User: The target is the arabinose operon regulatory protein.

Target sequence: MPNQDKNIKRSKEILTSYFAFLDQHIDDVVQGRVPEFMELNQIARELAVSHQHLSDTIQQETGHHPCHFYDEKIIDQAKKLLKETEVPIAQVAMQLTYDPSNFSKFFKKWTGQTPGNFRKSISDQ

Starting minibinder: GKSVEELLEELKNALGGEEGYYYYESMYEIYIDDDDDDDDESEEARERSERWLVRRIRRMLADLQQ

Computed backbone of the complex, before any changes:
Amino acid sequence: MPNQDKNIKRSKEILTSYFAFLDQHIDDVVQGRVPEFMELNQIARELAVSHQHLSDTIQQETGHHPCHFYDEKIIDQAKKLLKETEVPIAQVAMQLTYDPSNFSKFFKKWTGQTPGNFRKSISDQ
Amino acid sequence: GKSVEELLEELKNALGGEEGYYYYESMYEIYIDDDDDDDDESEEARERSERWLVRRIRRMLADLQQ
């Protein structure tokens, strides 16, 4: 059992590194420092693990697959843009590299309301 | 070319497990959404949206082949 503590520590390191990578990467996309979101194999390579190992680790530690958190964090950034700026909804979508129609459906699926209604609800408060 | 449904099935199978199921359901739900709020150039908007979704699915499939 001498390697079990190393495996637990490595799993938590992978989880922490993944979340930290996502936070930075999504900000890089929003700020225009990179042109598009990386796919999961690309992210896994940046973290020096296989996609399968990343998926297994995140699932084991959190009960969710990696893309759940990726989408959740993209939505969090979308909410920030909608709250903190007055730019058109279509421009918010484009900063996140989404087609505007897809963005609205994606946002509604995650939040229960359209981006426009979300922004109005904040302004009315 | 292949339909969105065919591409999503390929993506589900390539990812496998709960990850494959998540992408299939989440992207399919977005694909079939009637856009109750999308009412002007809906056919053109649907075609543009579908092309964007196809491009994304194909990028994910290509990434998984590396």

Reply: All structures and binding effects discussed here are computed predictions, not experimental findings.

User: What does S26D/D63E do, in binder helices 2 and 4?

Reply: The modelled interface deteriorates sharply. Binder S26 only grazes target K109, while D63 engages target E39, N41, Q42 and R45. Glutamate keeps that charge on a longer arm, but the variant has no reliable placement to show which mutation hurts. The starting design remains the template, the best so far, on which each step builds.

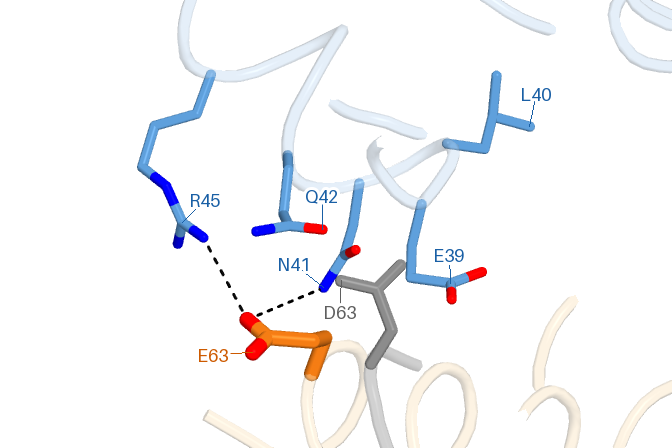
D63E near target E39, N41 and R45, with the old side chain gray, the new one orange and target residues blue. Each close-up shows one of several predicted models, with close polar atoms joined by dashes; some don't hold up in repeat predictions, and the text doesn't count them.

User: And D33Q/D63N, in a loop and helix 4?

Reply: Again there is a large deterioration. Binder D33 rests against target K105, and D63 pairs with target R45. Removing both charges may weaken attraction to these basic residues, though the new arrangement is uncertain.

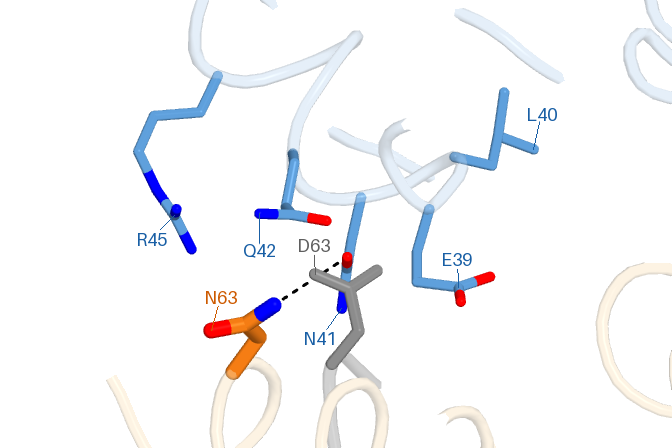
D63N beside target N41, Q42 and R45.

User: What about R48K/R56G/R59L, all in helix 4?

Reply: The interface deteriorates badly, with no clear binding mode. Binder R48 and R56 make only marginal contact, but R59 forms a salt bridge to target E39 that leucine cannot replace. Glycine may also destabilize the helix.

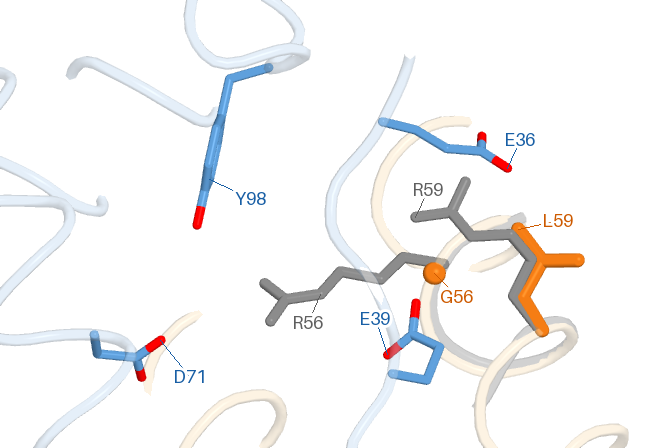
R59L and R56G overlaid on the earlier pose, near target E36, E39, D71 and Y98.

User: How does E19R/Y22I fare in helix 2?

Reply: It brings a steep deterioration. Binder E19 hydrogen-bonds to target H51 and S55, while Y22 lies against target H65 and C67 and bonds to D71. Reversing a charge and removing the phenol ring plausibly disrupts this patch, but the variant cannot be placed confidently.

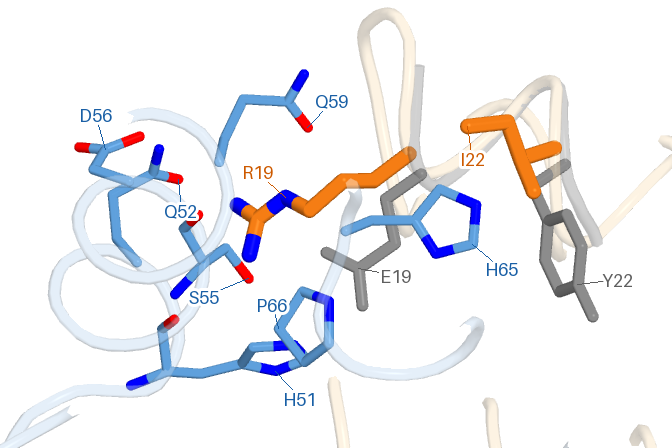
E19R and Y22I on the earlier pose, near target H51, S55 and H65.

User: Staying in that helix, what of Y22R/E29D?

Reply: The interface deteriorates severely, leaving the pose unresolved. Arginine replaces the binder's ring against target H65 and C67, and aspartate shortens the acid that reaches target K109. Either could be responsible.

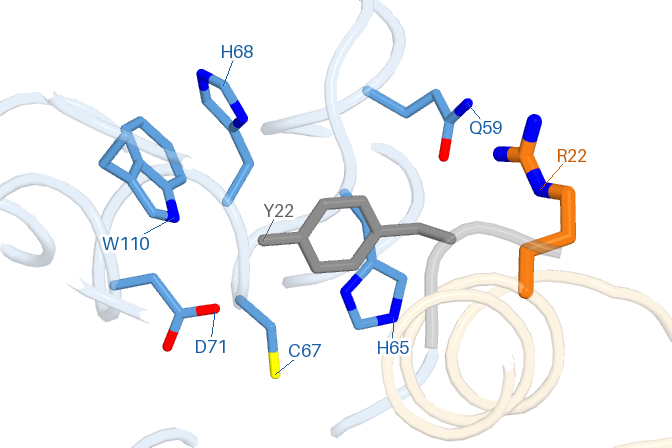
Y22R among target H65, C67, H68 and D71.

User: What happens with E18L/R56F, in helices 2 and 4?

Reply: A large deterioration follows. Binder E18 only brushes target H65, as R56 does target D71 and Y98. Two charged side chains turn hydrophobic, but such faint contacts do not explain why a dependable pose disappears.

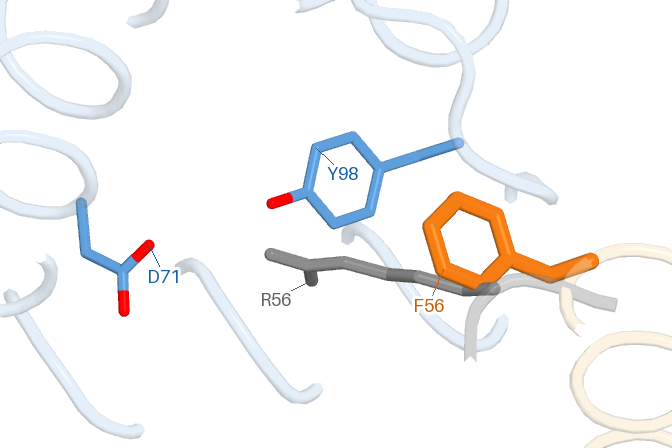
R56F near target D71 and Y98.

User: And D63S/Q66E, at the binder's C-terminal end?

Reply: The interface is essentially unchanged, and the template stays. Binder S63 keeps a backbone hydrogen bond to target N41, while both mutated positions lose target R45. This suggests that the R45 contacts are dispensable.

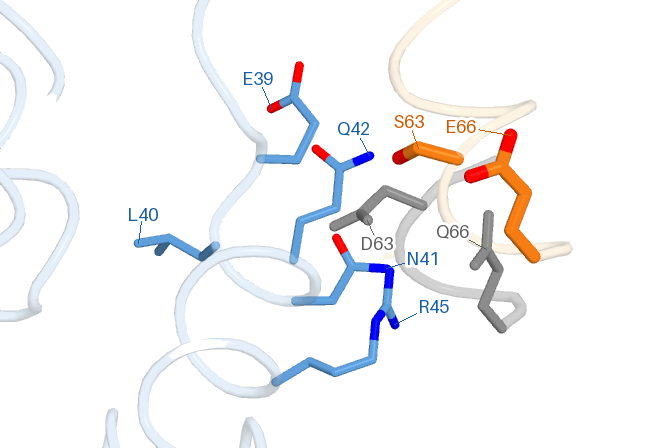
D63S and Q66E beside target N41, Q42 and R45.

User: What does A14L/E18K/M60Y do, across helices 1, 2 and 4?

Reply: The interface deteriorates greatly. Binder A14 has no lasting target contact, and E18 and M60 merely skim target H65 and E39, respectively. Added bulk or reversed charge might matter, but without a trustworthy pose the cause stays open.

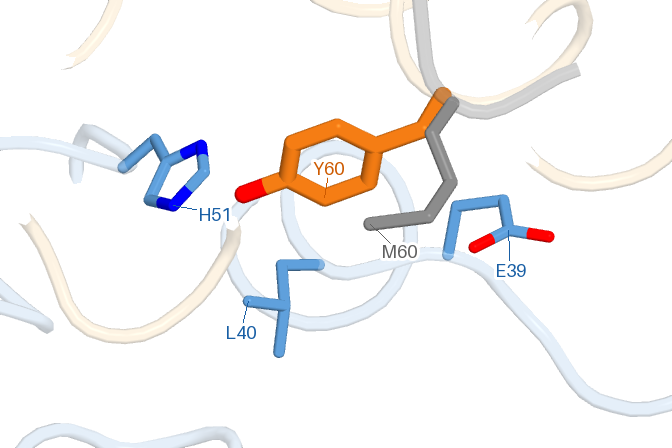
M60Y overlaid on the earlier pose, near target E39, L40 and H51.

User: How about D39E/L64T, in helices 3 and 4?

Reply: The modelled interface improves, and this becomes the template. The binder's longer E39 just reaches target S104, and T64 stays in light contact with target N41. Elsewhere, binder D35 gains a salt bridge to target K108 and Y22 settles against target H68 and D71, although D63 loses its bridge to target R45. The benefit may therefore be indirect.

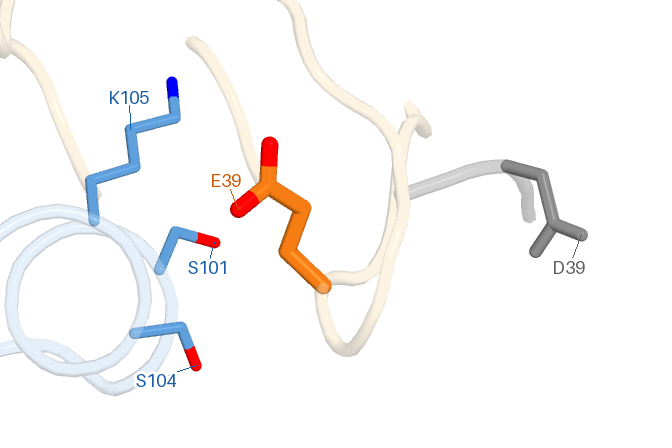
D39E near target S101, S104 and K105, with the old binder superimposed on the new pose.

User: What comes of S49R/I57L in helix 4?

Reply: The interface deteriorates substantially. Binder R49 keeps serine's backbone hydrogen bond to target N102 but trades the side-chain bond for packing against N102 and K105. Meanwhile binder D33 loses its hold on K105. Position 57 has no steady target contact either way, so leucine might instead disturb the binder's own packing.

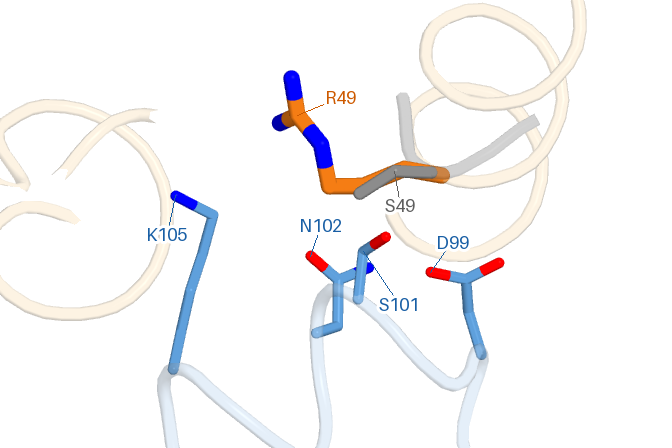
S49R beside target S101, N102 and K105.

User: And E19D/D36E/L61I, in helices 2, 3 and 4?

Reply: The result is a large deterioration. Binder D19 keeps the hydrogen bond to target H51 and adds others to S55 and H65, while positions 36 and 61 remain unengaged. Binder Y22 loses packing against target H68 and D71, but the contacts do not clearly explain the drop. Extra hydrogen bonds need not mean a better design.

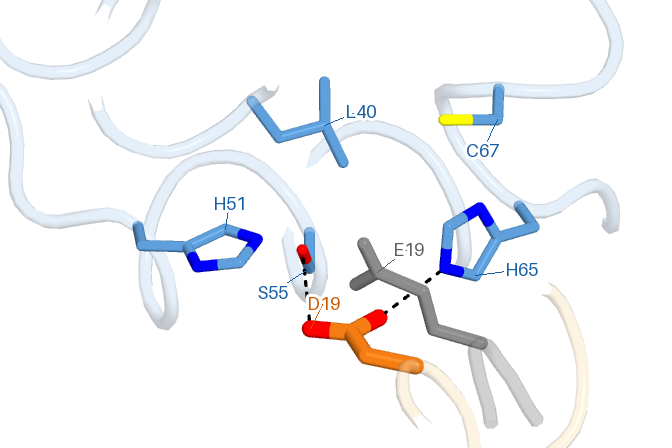
E19D near target H51, S55 and H65.

User: What does S49Y/W52S do in helix 4?

Reply: The interface deteriorates sharply, with no settled pose. Binder W52 spreads across target Y98, D99 and N102 and hydrogen-bonds to the T97 backbone. Serine cannot cover that surface, and tyrosine at binder position 49 may crowd target N102.

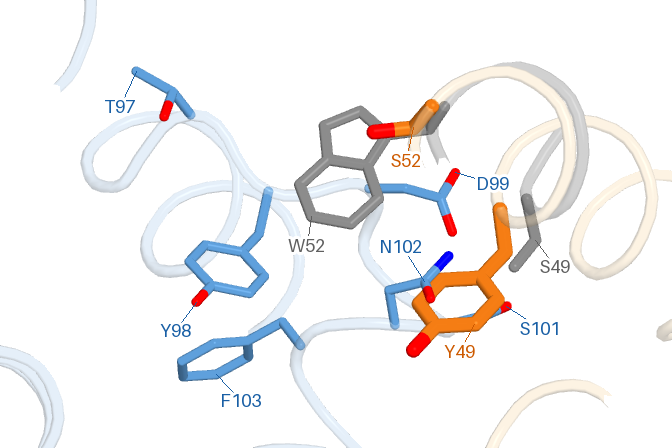
W52S and S49Y on the earlier pose, near target T97, Y98, D99 and N102.

User: What about I30D/L53T, in helices 2 and 4?

Reply: This interface deteriorates heavily too. Binder I30 nestles against target K105 and F106, and L53 lightly meets target N102. A charge beside phenylalanine is probably costly, though the uncertain pose leaves the mutations' effects unseparated.

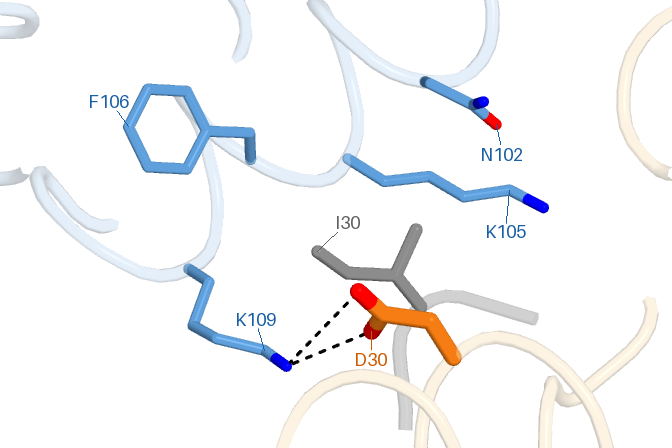
I30D beside target K105, F106 and K109.

User: And Y22V/W52I/R59N, in the same helices?

Reply: The deterioration is severe, and no credible placement emerges. The binder gives up aromatic rings against target C67 and Y98, plus an arginine that now pairs with target E36. Smaller side chains probably cannot span those gaps.

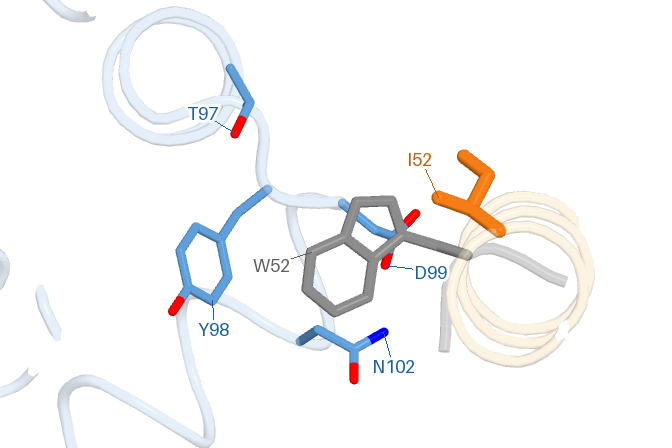
W52I overlaid on the earlier pose, near target T97, Y98, D99 and N102.

User: How does D33A/D36E/M60I fare, spanning the loop and helices 3 and 4?

Reply: It improves the modelled interface, and all three mutations enter the template. Binder A33 still leans on target K105, without the former backbone bond. Binder E36 remains unengaged, and I60 grazes target E39 as methionine does. New packing of binder I30 on target N102 and binder R48 on target D99 may outweigh the lost bridge to target K108, but no single mutation can be credited.

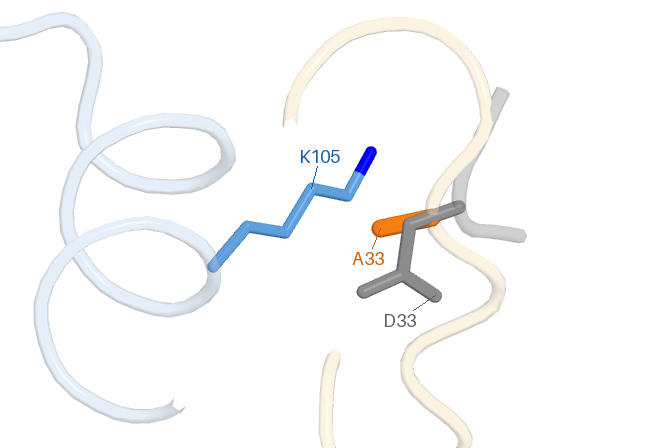
D33A next to target K105.

User: What follows from E18D/E19N/R55V, in helices 2 and 4?

Reply: The interface deteriorates markedly. Binder N19 still hydrogen-bonds to target H51 and adds a bond to H65, D18 stays peripheral, and position 55 stays out of steady contact. Binder R59 loses contacts with target E36 and F37. That loss or the missing charge at position 19 may contribute.

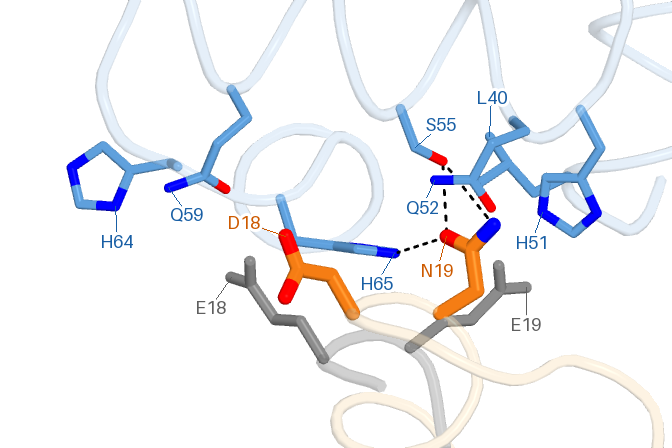
E19N and E18D near target H51, Q59 and H65.

User: And I60R/D63S, in helix 4?

Reply: There is a large deterioration, and the pose becomes unreliable. Binder I60 skims target E39, while D63 sits against target E39 and N41. Since D63S is tolerated alongside Q66E, the long, charged R60 is the likelier cause, although the template has since changed.

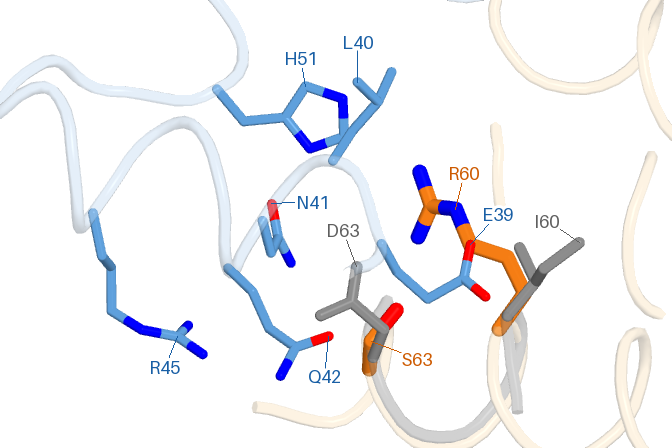
D63S and I60R on the earlier pose, near target E39, N41 and R45.

User: What does D34P/S49R do, in the loop and helix 4?

Reply: The modelled interface improves, giving a new template. Binder R49 retains the backbone bond to target N102 and adds packing along S101, N102 and K105, despite the lysine's like charge. Binder E19 gains hydrogen bonds to target S55 and H65, while Y22 loses some contacts. P34, like the aspartate it replaces, has no stable target partner but may stiffen the loop. S49R fares badly with I57L, so its value apparently depends on context.

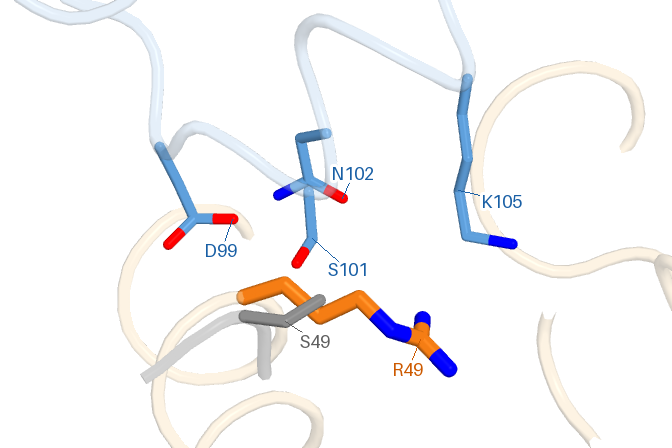
S49R alongside target S101, N102 and K105.

User: What about E19K/E29G in helix 2?

Reply: The interface deteriorates drastically, with no convincing pose. Binder E19 bonds to target H51, S55 and H65, and E29 pairs with target K109. Lysine's side chain cannot accept hydrogen bonds and glycine cannot form the salt bridge, so both patches probably suffer.

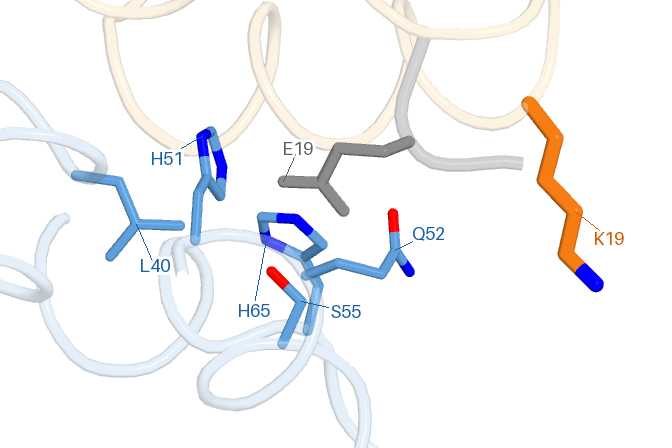
E19K overlaid on the earlier pose, near target H51, S55 and H65.

User: Which design comes out best?

Reply: The template carrying D33A/D34P/D36E/D39E/S49R/M60I/L64T, whose interface is confidently modelled and greatly improved over the start.

Its sequence: GKSVEELLEELKNALGGEEGYYYYESMYEIYIAPDEDDEDESEEARERRERWLVRRIRRILADTQQ

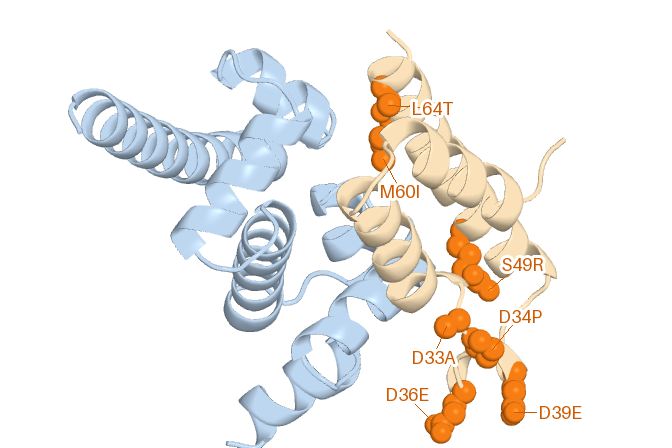
The final complex, with the target pale blue, the binder pale orange and side chains that differ from the start as orange spheres.

User: What does this target want from a binder?

Reply: Every step combines mutations, so individual preferences are inferences. In helix 2, the predictions favor glutamate at 19 for target H51, S55 and H65, tyrosine at 22 against H65 and C67, and glutamate at 29 for K109. Hydrophobic binder I30 and Y31 cover target F106. Just beyond, the acidic binder residues D35, D37 and D38 complement target K105 and K108.

In helix 4, they favor tryptophan at 52 against target T97, Y98, D99 and N102, and arginines at 56 and 59 for the target's acidic E36/E39 patch. Binder position 49 holds target N102 through a backbone bond, with arginine suitable in some contexts. Position 63 sits against target N41 and appears not to need a salt bridge.

The predictions argue against shrinking the aromatic anchors, reversing the charge at 19, putting charge at 30 or 60, and stripping the arginines from 56 and 59. The predicted gains come from keeping those anchors while adjusting the loop and the edges of the interface.